# Minibinder design against a Hungatella HTH rpiR-type domain-containing protein

Target sequence, possibly a single domain: MNVIQIMEQKKTEFTPNDQLIYQKISKDPGKIVQMTTSALSDACGVSQPALTRFVKGLGYSRYQDFRADLIAWLAEQRTQQMPDCEHLEYFSVMNQLLREAEKILTDSYMRSLACYINQFNRVFTTGVSKSFQPASLLETLMMKTGRFFHAVPNDNISELSDSMMENDLLIVFSVSAKHSLLKSLSSSTGKIMLVTVTSSHPYQELIDRQVLLPYIPPTPEESAVSPVLFDMFVEILCRYLTH

Starting binder: SRLQRVLSRMAHADEDEAAALLAEFFDVALDEGVGPREAMKAYFQLLYIFPPEDSDRLLSALRAYIRKARREGNRRAERRARQFYWDFLSFRSS

The two are predicted to dock like this:
Amino acid sequence: MNVIQIMEQKKTEFTPNDQLIYQKISKDPGKIVQMTTSALSDACGVSQPALTRFVKGLGYSRYQDFRADLIAWLAEQRTQQMPDCEHLEYFSVMNQLLREAEKILTDSYMRSLACYINQFNRVFTTGVSKSFQPASLLETLMMKTGRFFHAVPNDNISELSDSMMENDLLIVFSVSAKHSLLKSLSSSTGKIMLVTVTSSHPYQELIDRQVLLPYIPPTPEESAVSPVLFDMFVEILCRYLTH
Amino acid sequence: SRLQRVLSRMAHADEDEAAALLAEFFDVALDEGVGPREAMKAYFQLLYIFPPEDSDRLLSALRAYIRKARREGNRRAERRARQFYWDFLSFRSS
Repeated sequence: MNVIQIMEQKKTEFTPNDQLIYQKISKDPGKIVQMTTSALSDACGVSQPALTRFVKGLGYSRYQDFRADLIAWLAEQRTQQMPDCEHLEYFSVMNQLLREAEKILTDSYMRSLACYINQFNRVFTTGVSKSFQPASLLETLMMKTGRFFHAVPNDNISELSDSMMENDLLIVFSVSAKHSLLKSLSSSTGKIMLVTVTSSHPYQELIDRQVLLPYIPPTPEESAVSPVLFDMFVEILCRYLTH
Repeated sequence: SRLQRVLSRMAHADEDEAAALLAEFFDVALDEGVGPREAMKAYFQLLYIFPPEDSDRLLSALRAYIRKARREGNRRAERRARQFYWDFLSFRSS
């Protein structure tokens, strides 16, 4: 039984002084726990002995024991208002993903990837759903370098695929790599690089270069984590593409 | 619980002694067996135990704890303490 429940149980037995104290505490318990007993008794319009009798009537030996329980109750209320378990787990998951990405995205791996990309005359980028954002970011970051990459919306990918030449590269960002967009690339003369978290997908034969980034699910529906990791990859990649 | 015992010791200590107990508090609160919700509740209890003007002292102690965990190679403690540091800053400003 918490301190609030104890007061509610004893409320019918309160003296007039007890009622004054109870009303003051109930209005703003957070402020009350940061007051001295002298300040609290003054604010309630009661003597300090009356405050002592109040807490003893609740079953506490001292005011400080009552205050400690009230602090614990306040902390529990604030904790219940936070999405704290999900929030803290998000940062734990993100830290783990960054550590795994660091193991994959070594200096030699990134140099090899940049070398591959730099062989192509034209580089296009695209992405499925939320993964279009990293494609667009890569276009934006490369504009400053004078080596232009071109983000192409999904609606235009079929036309792009038909017009690509052997010296063209399309970089596709896709978490699951199961979207039918990839099937529309089967006739492309150009080369396809896939950036994904999914190692087992039906389009392996279409992909000329694959970048496999880590994925630590709580669920497949936890897609918010994946866009951030793709943006991080884009930032690192741009550094290697530009010297 | 061990966490409540440390908090009780801090609540009954003078201000300097309570500050010296912060490292022990972080060790207990960041132990793997203490969930994030229980740890956050304990941090809220600290905010009520210390005067409001001492919140910068608490953040400084947490930064010192993070540096200590890094020097000792304790990656798990460092990770959890960094997570709480950013949540604590966000919470303090709200």

All structures here are modeled, and every effect on binding is a prediction rather than a measurement.

## 1. Y48K, P52R, D87N, F91M

This mutant is predicted to bind worse than the starting design, which remains the parent. The model cannot place it reliably on the target. In the parent, binder Y48 on helix 3 lies against target V33, I71, L74 and R78, and F91 on helix 5 covers target M82. Binder P52 and D87 only graze the surface. A charged lysine probably suits the largely nonpolar Y48 site poorly, though the other changes may contribute.

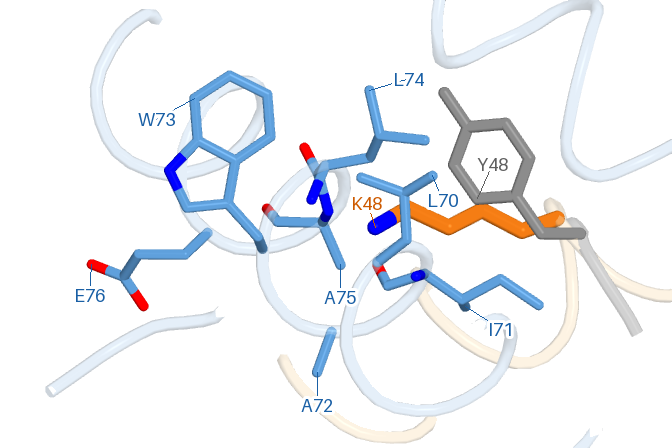
Y48K laid onto the parent's pose near target I71, L74 and A75, with the old side chain gray, the new one orange and target residues blue. Here and below, any dashes link polar atoms that lie close in one sampled model; the text goes by what most predictions agree on, which may be fewer bonds.

## 2. F44I, Q45L, Y48V, F91Y

Computed binding goes down, and the parent stays. Binder F44 normally spans target A75, R78, T79 and M82, while Q45 rests on target I71, A72 and A75. The mutant reshapes both, shortens position 48 and adds a hydroxyl at 91, leaving no dependable pose. Helix 3 stays hydrophobic, which suggests that shape matters as well as nonpolar character.

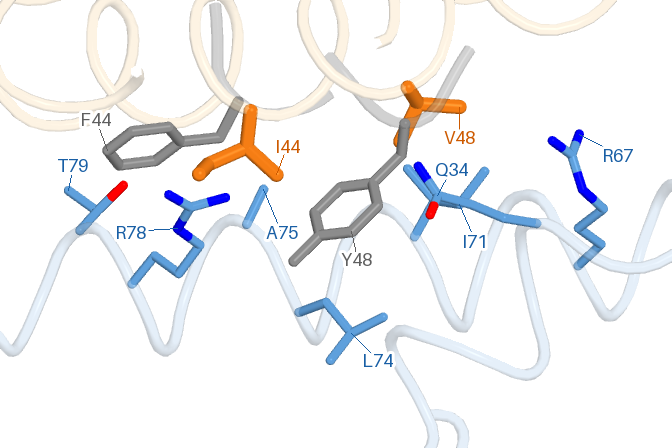
Y48V and F44I laid onto the parent's pose near target I71, L74, A75 and R78.

## 3. K41T, E72R

The pair is predicted to be advantageous and becomes the parent. Binder K41 formed a salt bridge with target E76. Threonine gives that up, keeps the packing on target A75 and hydrogen-bonds to target T79. The pose shifts, bringing binder P52 against target Q34. Position 72 on helix 4 has no stable target contact either way, so the short polar side chain at 41 is the likelier cause, although it is not tested alone.

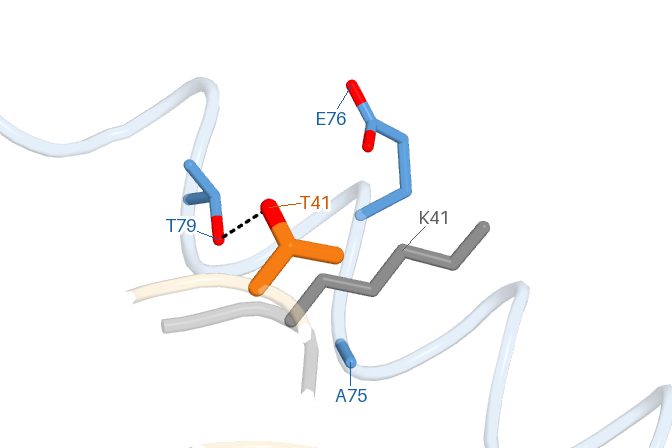
K41T beside target A75, E76 and T79, with the old binder laid onto the new pose.

## 4. P36H, Y48I, R70Y

This mutant underperforms in silico and is dropped, with its placement uncertain. Binder P36 has no steady contact to lose, but R70Y removes a salt bridge to target E222. Y48I replaces the ring lying on target V33, I71 and L74 with a shorter, branched side chain that may not cover the same patch.

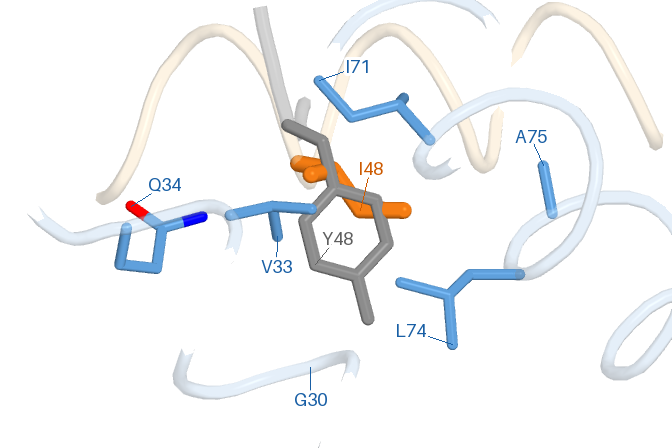
Y48I near target V33, I71 and L74.

## 5. F44V, Q83R, W86R

Together these changes are predicted to be severely damaging, so the parent is kept. No reliable complex emerges. In the parent, binder W86 packs on target V93 and I216, and Q83 on target L88. Putting arginines against these hydrophobic residues is a plausible cause. F44V also shrinks the side chain facing target A75, R78, T79 and M82, but its share cannot be separated here.

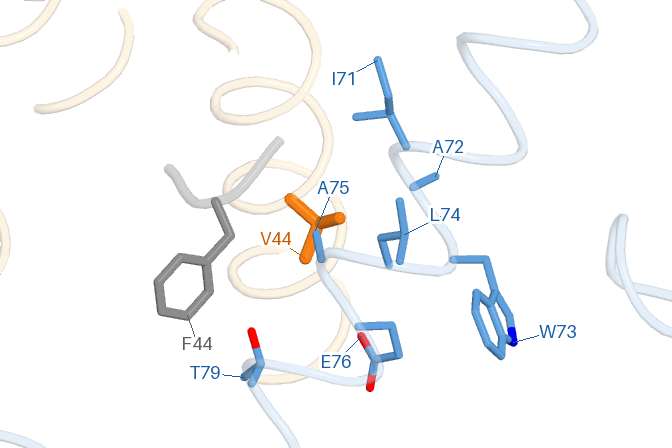
F44V laid onto the parent's pose near target A75 and T79.

## 6. T41I, Q83A

The mutant is predicted to bind worse and is set aside. Isoleucine lacks the hydroxyl with which binder T41 bonds to target T79, and alanine removes most of the side chain that met target L88. Either loss might explain why the model no longer settles on a pose.

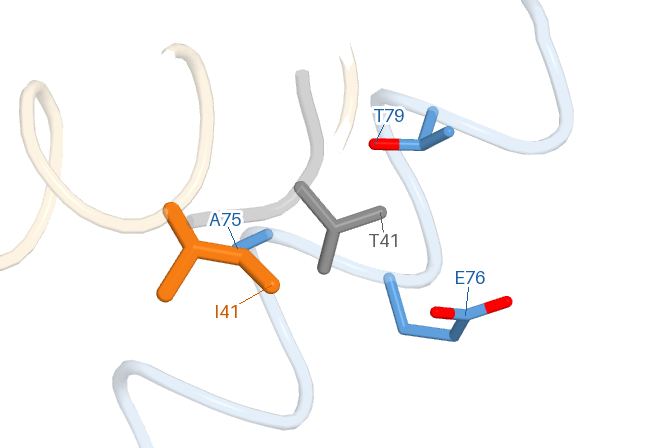
T41I laid onto the parent's pose beside target A75, E76 and T79.

## 7. H12N, Y85I, S90W

Computed binding falls, leaving the parent in place. Binder H12 on helix 1 hydrogen-bonds to target R62 and packs on target Q64, while Y85 lies on target P217, a common pairing of aromatic ring and proline. The mutant loses both rings and adds a bulky tryptophan at 90, where serine had no lasting contact. Its pose is too uncertain to show which change matters.

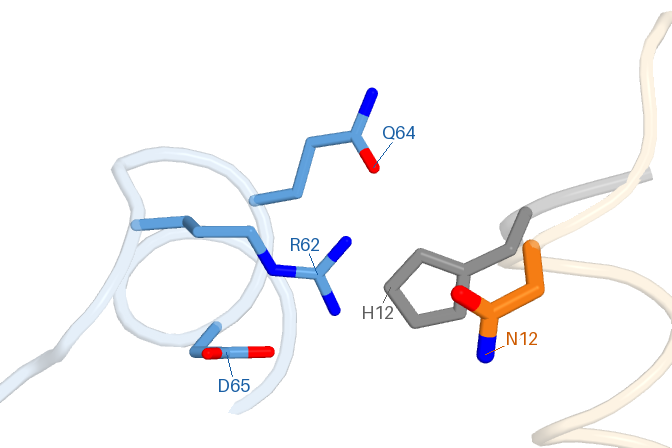
H12N laid onto the parent's pose near target R62, Q64 and D65.

## 8. F44M, R67I, R82I, F91L

These changes underperform in silico and are not kept. Binder R67 and R82 merely brush the target's P217–T219 loop. More packing is at stake at F44, over target A75, R78, T79 and M82, and at F91, now against target R78. Leucine may be a poor substitute for a flat ring on that arginine, but without a trustworthy pose this is only an inference.

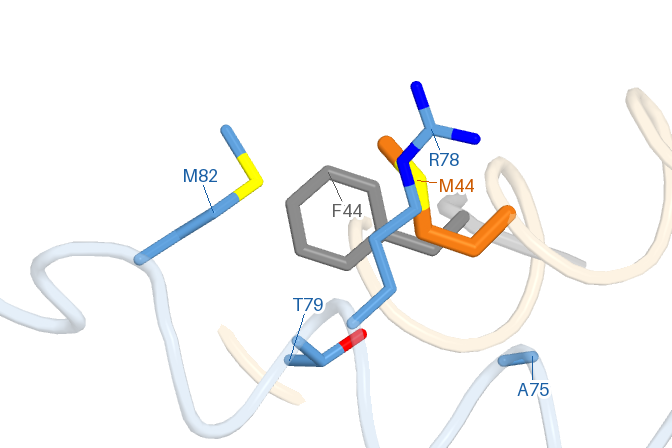
F44M beside target A75, R78, T79 and M82.

## 9. H12Y, W86Y, D87E

This mutant outperforms the parent in silico and replaces it. The longer glutamate at binder position 87 packs on target M82, which aspartate hardly reached. Y12 keeps the contact with target Q64 but loses the hydrogen bond to target R62, and Y86 does not hold the tryptophan's contacts with target V93 and I216. The extra reach at 87 may help, though the contacts explain the gain only partly.

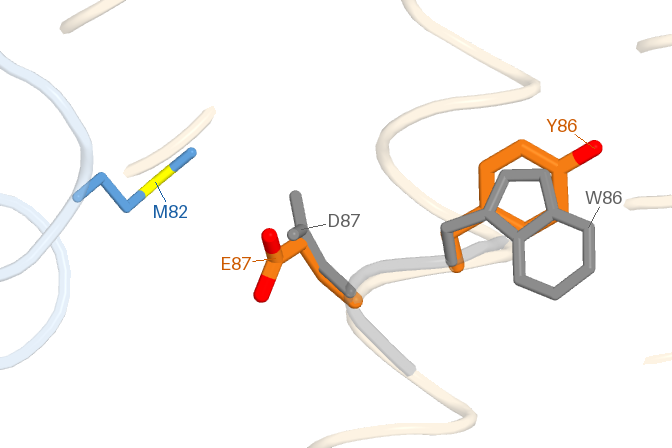
W86Y and D87E with target M82, the old binder laid onto the new pose.

## 10. M40W, F50M, Q83F

Predicted binding goes down, and the parent stands. Binder M40 touched target M82, and tryptophan extends to target A75 and R78, hydrogen-bonding to the R78 backbone. Binder F83 packs on target M82 and P83, while M50 loses a glancing contact with target Q34.

However, the pose shifts. Binder P36 and R37 gain packing, but T41 loses target A75 and T79, and F44 also leaves A75. The added bulk seems to displace helix 3 from a better fit.

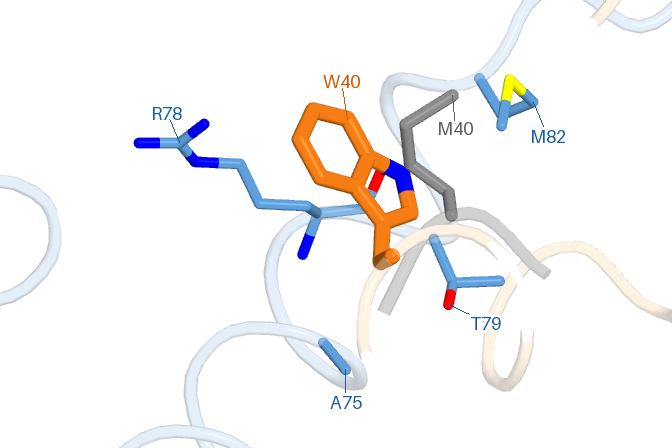
M40W beside target A75, R78, T79 and M82, with the old binder laid onto the new pose.

## 11. A11I, F44V

The two changes are predicted to be advantageous and are carried forward. Binder A11 only skimmed target R67, whereas isoleucine packs on target A68. V44 keeps target A75 and R78 while giving up T79 and M82. Elsewhere, binder E87 gains a salt bridge to target R78, S93 hydrogen-bonds to target Q96, and R82 packs on target T219.

The smaller valine may let helix 5 settle closer. Since F44V also appears in mutant 5, that loss probably reflects the accompanying arginines or the different parent.

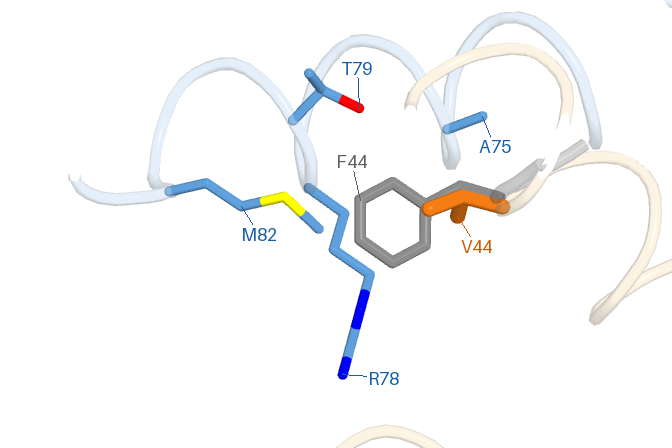
F44V beside target A75, R78, T79 and M82, with the old binder laid onto the new pose.

## 12. V44A, Y48F, I66V, S93N

Computed binding drops sharply, so the parent is retained. Binder A44 still touches target A75 but no longer reaches R78, and N93 loses serine's hydrogen bond to target Q96. F48 preserves the packing on target G30, V33, I71 and L74 and adds A75, while binder R82 picks up target P218. Position 66 makes no steady contact. The losses at 44 and 93 are plausible causes, though the missing tyrosine hydroxyl may also matter.

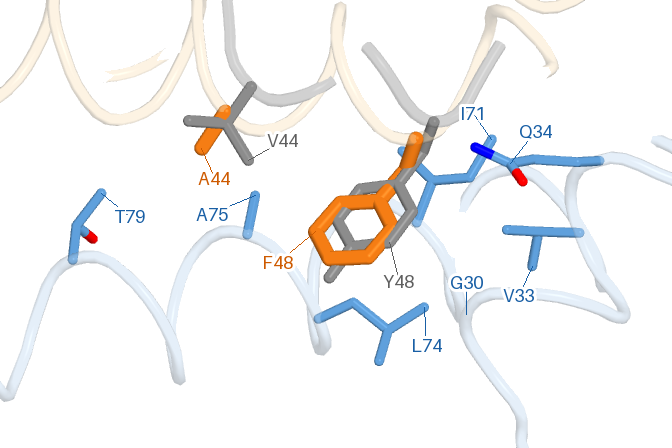
Y48F and V44A near target G30, V33, I71, L74 and A75.

## 13. I11V, E15I, P36D, E78M

This mutant is predicted to bind better and becomes the parent. Binder V11 keeps the packing on target A68 and adds a backbone hydrogen bond with target R67, while binder P51 comes against target Q34. A slightly smaller side chain may let helix 1 approach more closely.

There are apparent costs: binder D36 sits near the like-charged target E86, M78 loses the contact with target P220, and binder R82 leaves target T219. Position 15 has no stable contact. The improvement belongs to the set as a whole.

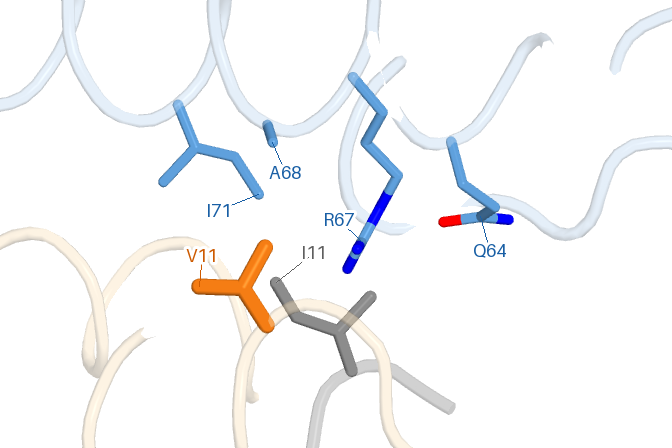
I11V near target Q64, R67, A68 and I71.

## 14. F91V, R92S

The pair is predicted to be highly damaging and is discarded. Valine loses the packing of binder F91 on target R78, and binder M40 also comes off target M82. Position 92 has no steady target contact before or after. The lost ring is therefore the likelier cause, consistent with the poorer predictions for every other mutant that replaces F91.

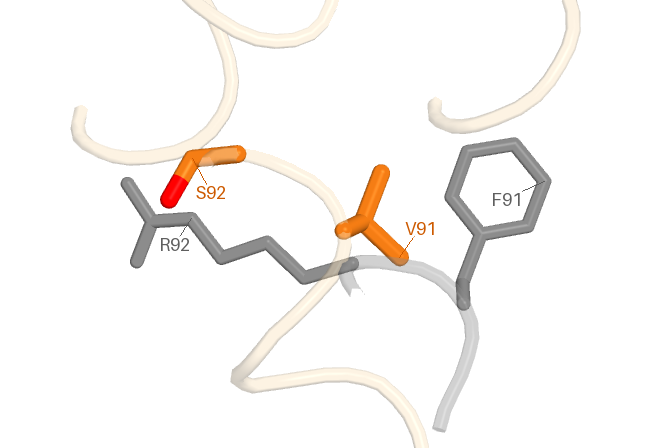
F91V and R92S with the old binder laid onto the new pose and no target residue close enough to draw.

## 15. P51K, R70S, Q83N, L89K

This mutant underperforms by a wide margin in silico, and the parent stays. Binder K51 extends from target Q34 to M35 and T36 but brings its positive charge near target R67. K89 trades packing on target Q96 for a salt bridge to target E100, N83 meets target E89, and S70 loses faint contacts with target P218 and T219.

New hydrogen bonds join binder I49 to target R67 and binder R92 to target Q34. Meanwhile, binder V11, Y12 and E87 lose their contacts with target R67, A68 and M82, respectively. Charge repulsion and the disturbed fit of helix 1 probably outweigh the additions.

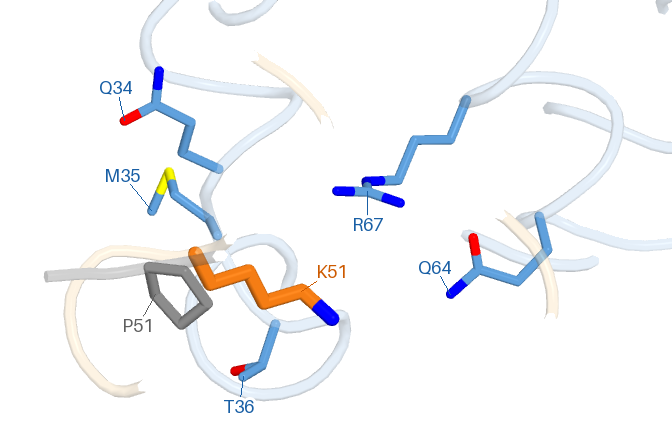
P51K near target Q34, M35, T36 and R67.

## The best design

Best sequence: SRLQRVLSRMVYADIDEAAALLAEFFDVALDEGVGDREAMTAYVQLLYIFPPEDSDRLLSALRAYIRKARRRGNRRAMRRARQFYYEFLSFRSS

Mutant 13 is the overall best, with a confidently modeled interface and far better predicted binding than the start. It carries A11V, H12Y, E15I, P36D, K41T, F44V, E72R, E78M, W86Y and D87E.

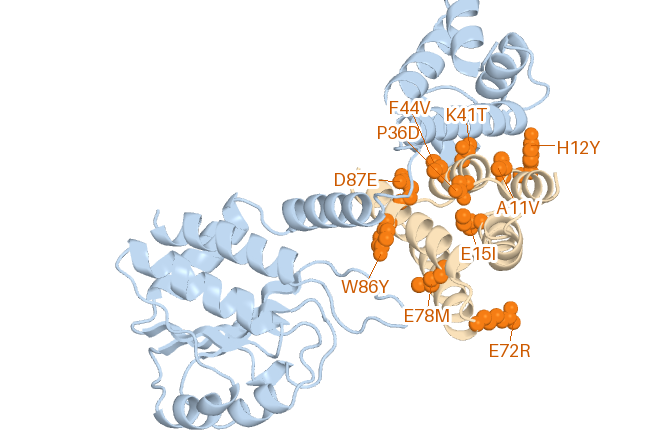
The final complex, with the target pale blue, the binder pale orange and side chains that differ from the start as orange spheres.

## What the predictions favor

Binder helix 3 carries the center of the interface. The predictions favor a small hydrogen-bonding threonine at 41 for target T79, a compact valine at 44 for target A75 and R78, and tyrosine at 48 over target G30, V33 and L74. Binder Q45 covers target I71, A72 and A75, and M40 meets target M82.

On helix 5, they favor a phenylalanine at 91 and a glutamate at 87, which engage target R78 through packing and charge. In the final model, binder Y85 lies on target P217, and Y86 packs on target V93, I216 and P217. On helix 1, a modest hydrophobic residue at 11 suits target A68, and tyrosine at 12 packs on target R62, Q64 and A68 while hydrogen-bonding to target D65.

The predictions argue against replacing Y48 or F91, shrinking 44 to alanine, adding bulk at 40, or placing positive charge at 51 or 86. Because every mutant combines changes, these preferences are inferences. Extra contacts appear to help only when the existing fit of the helices survives.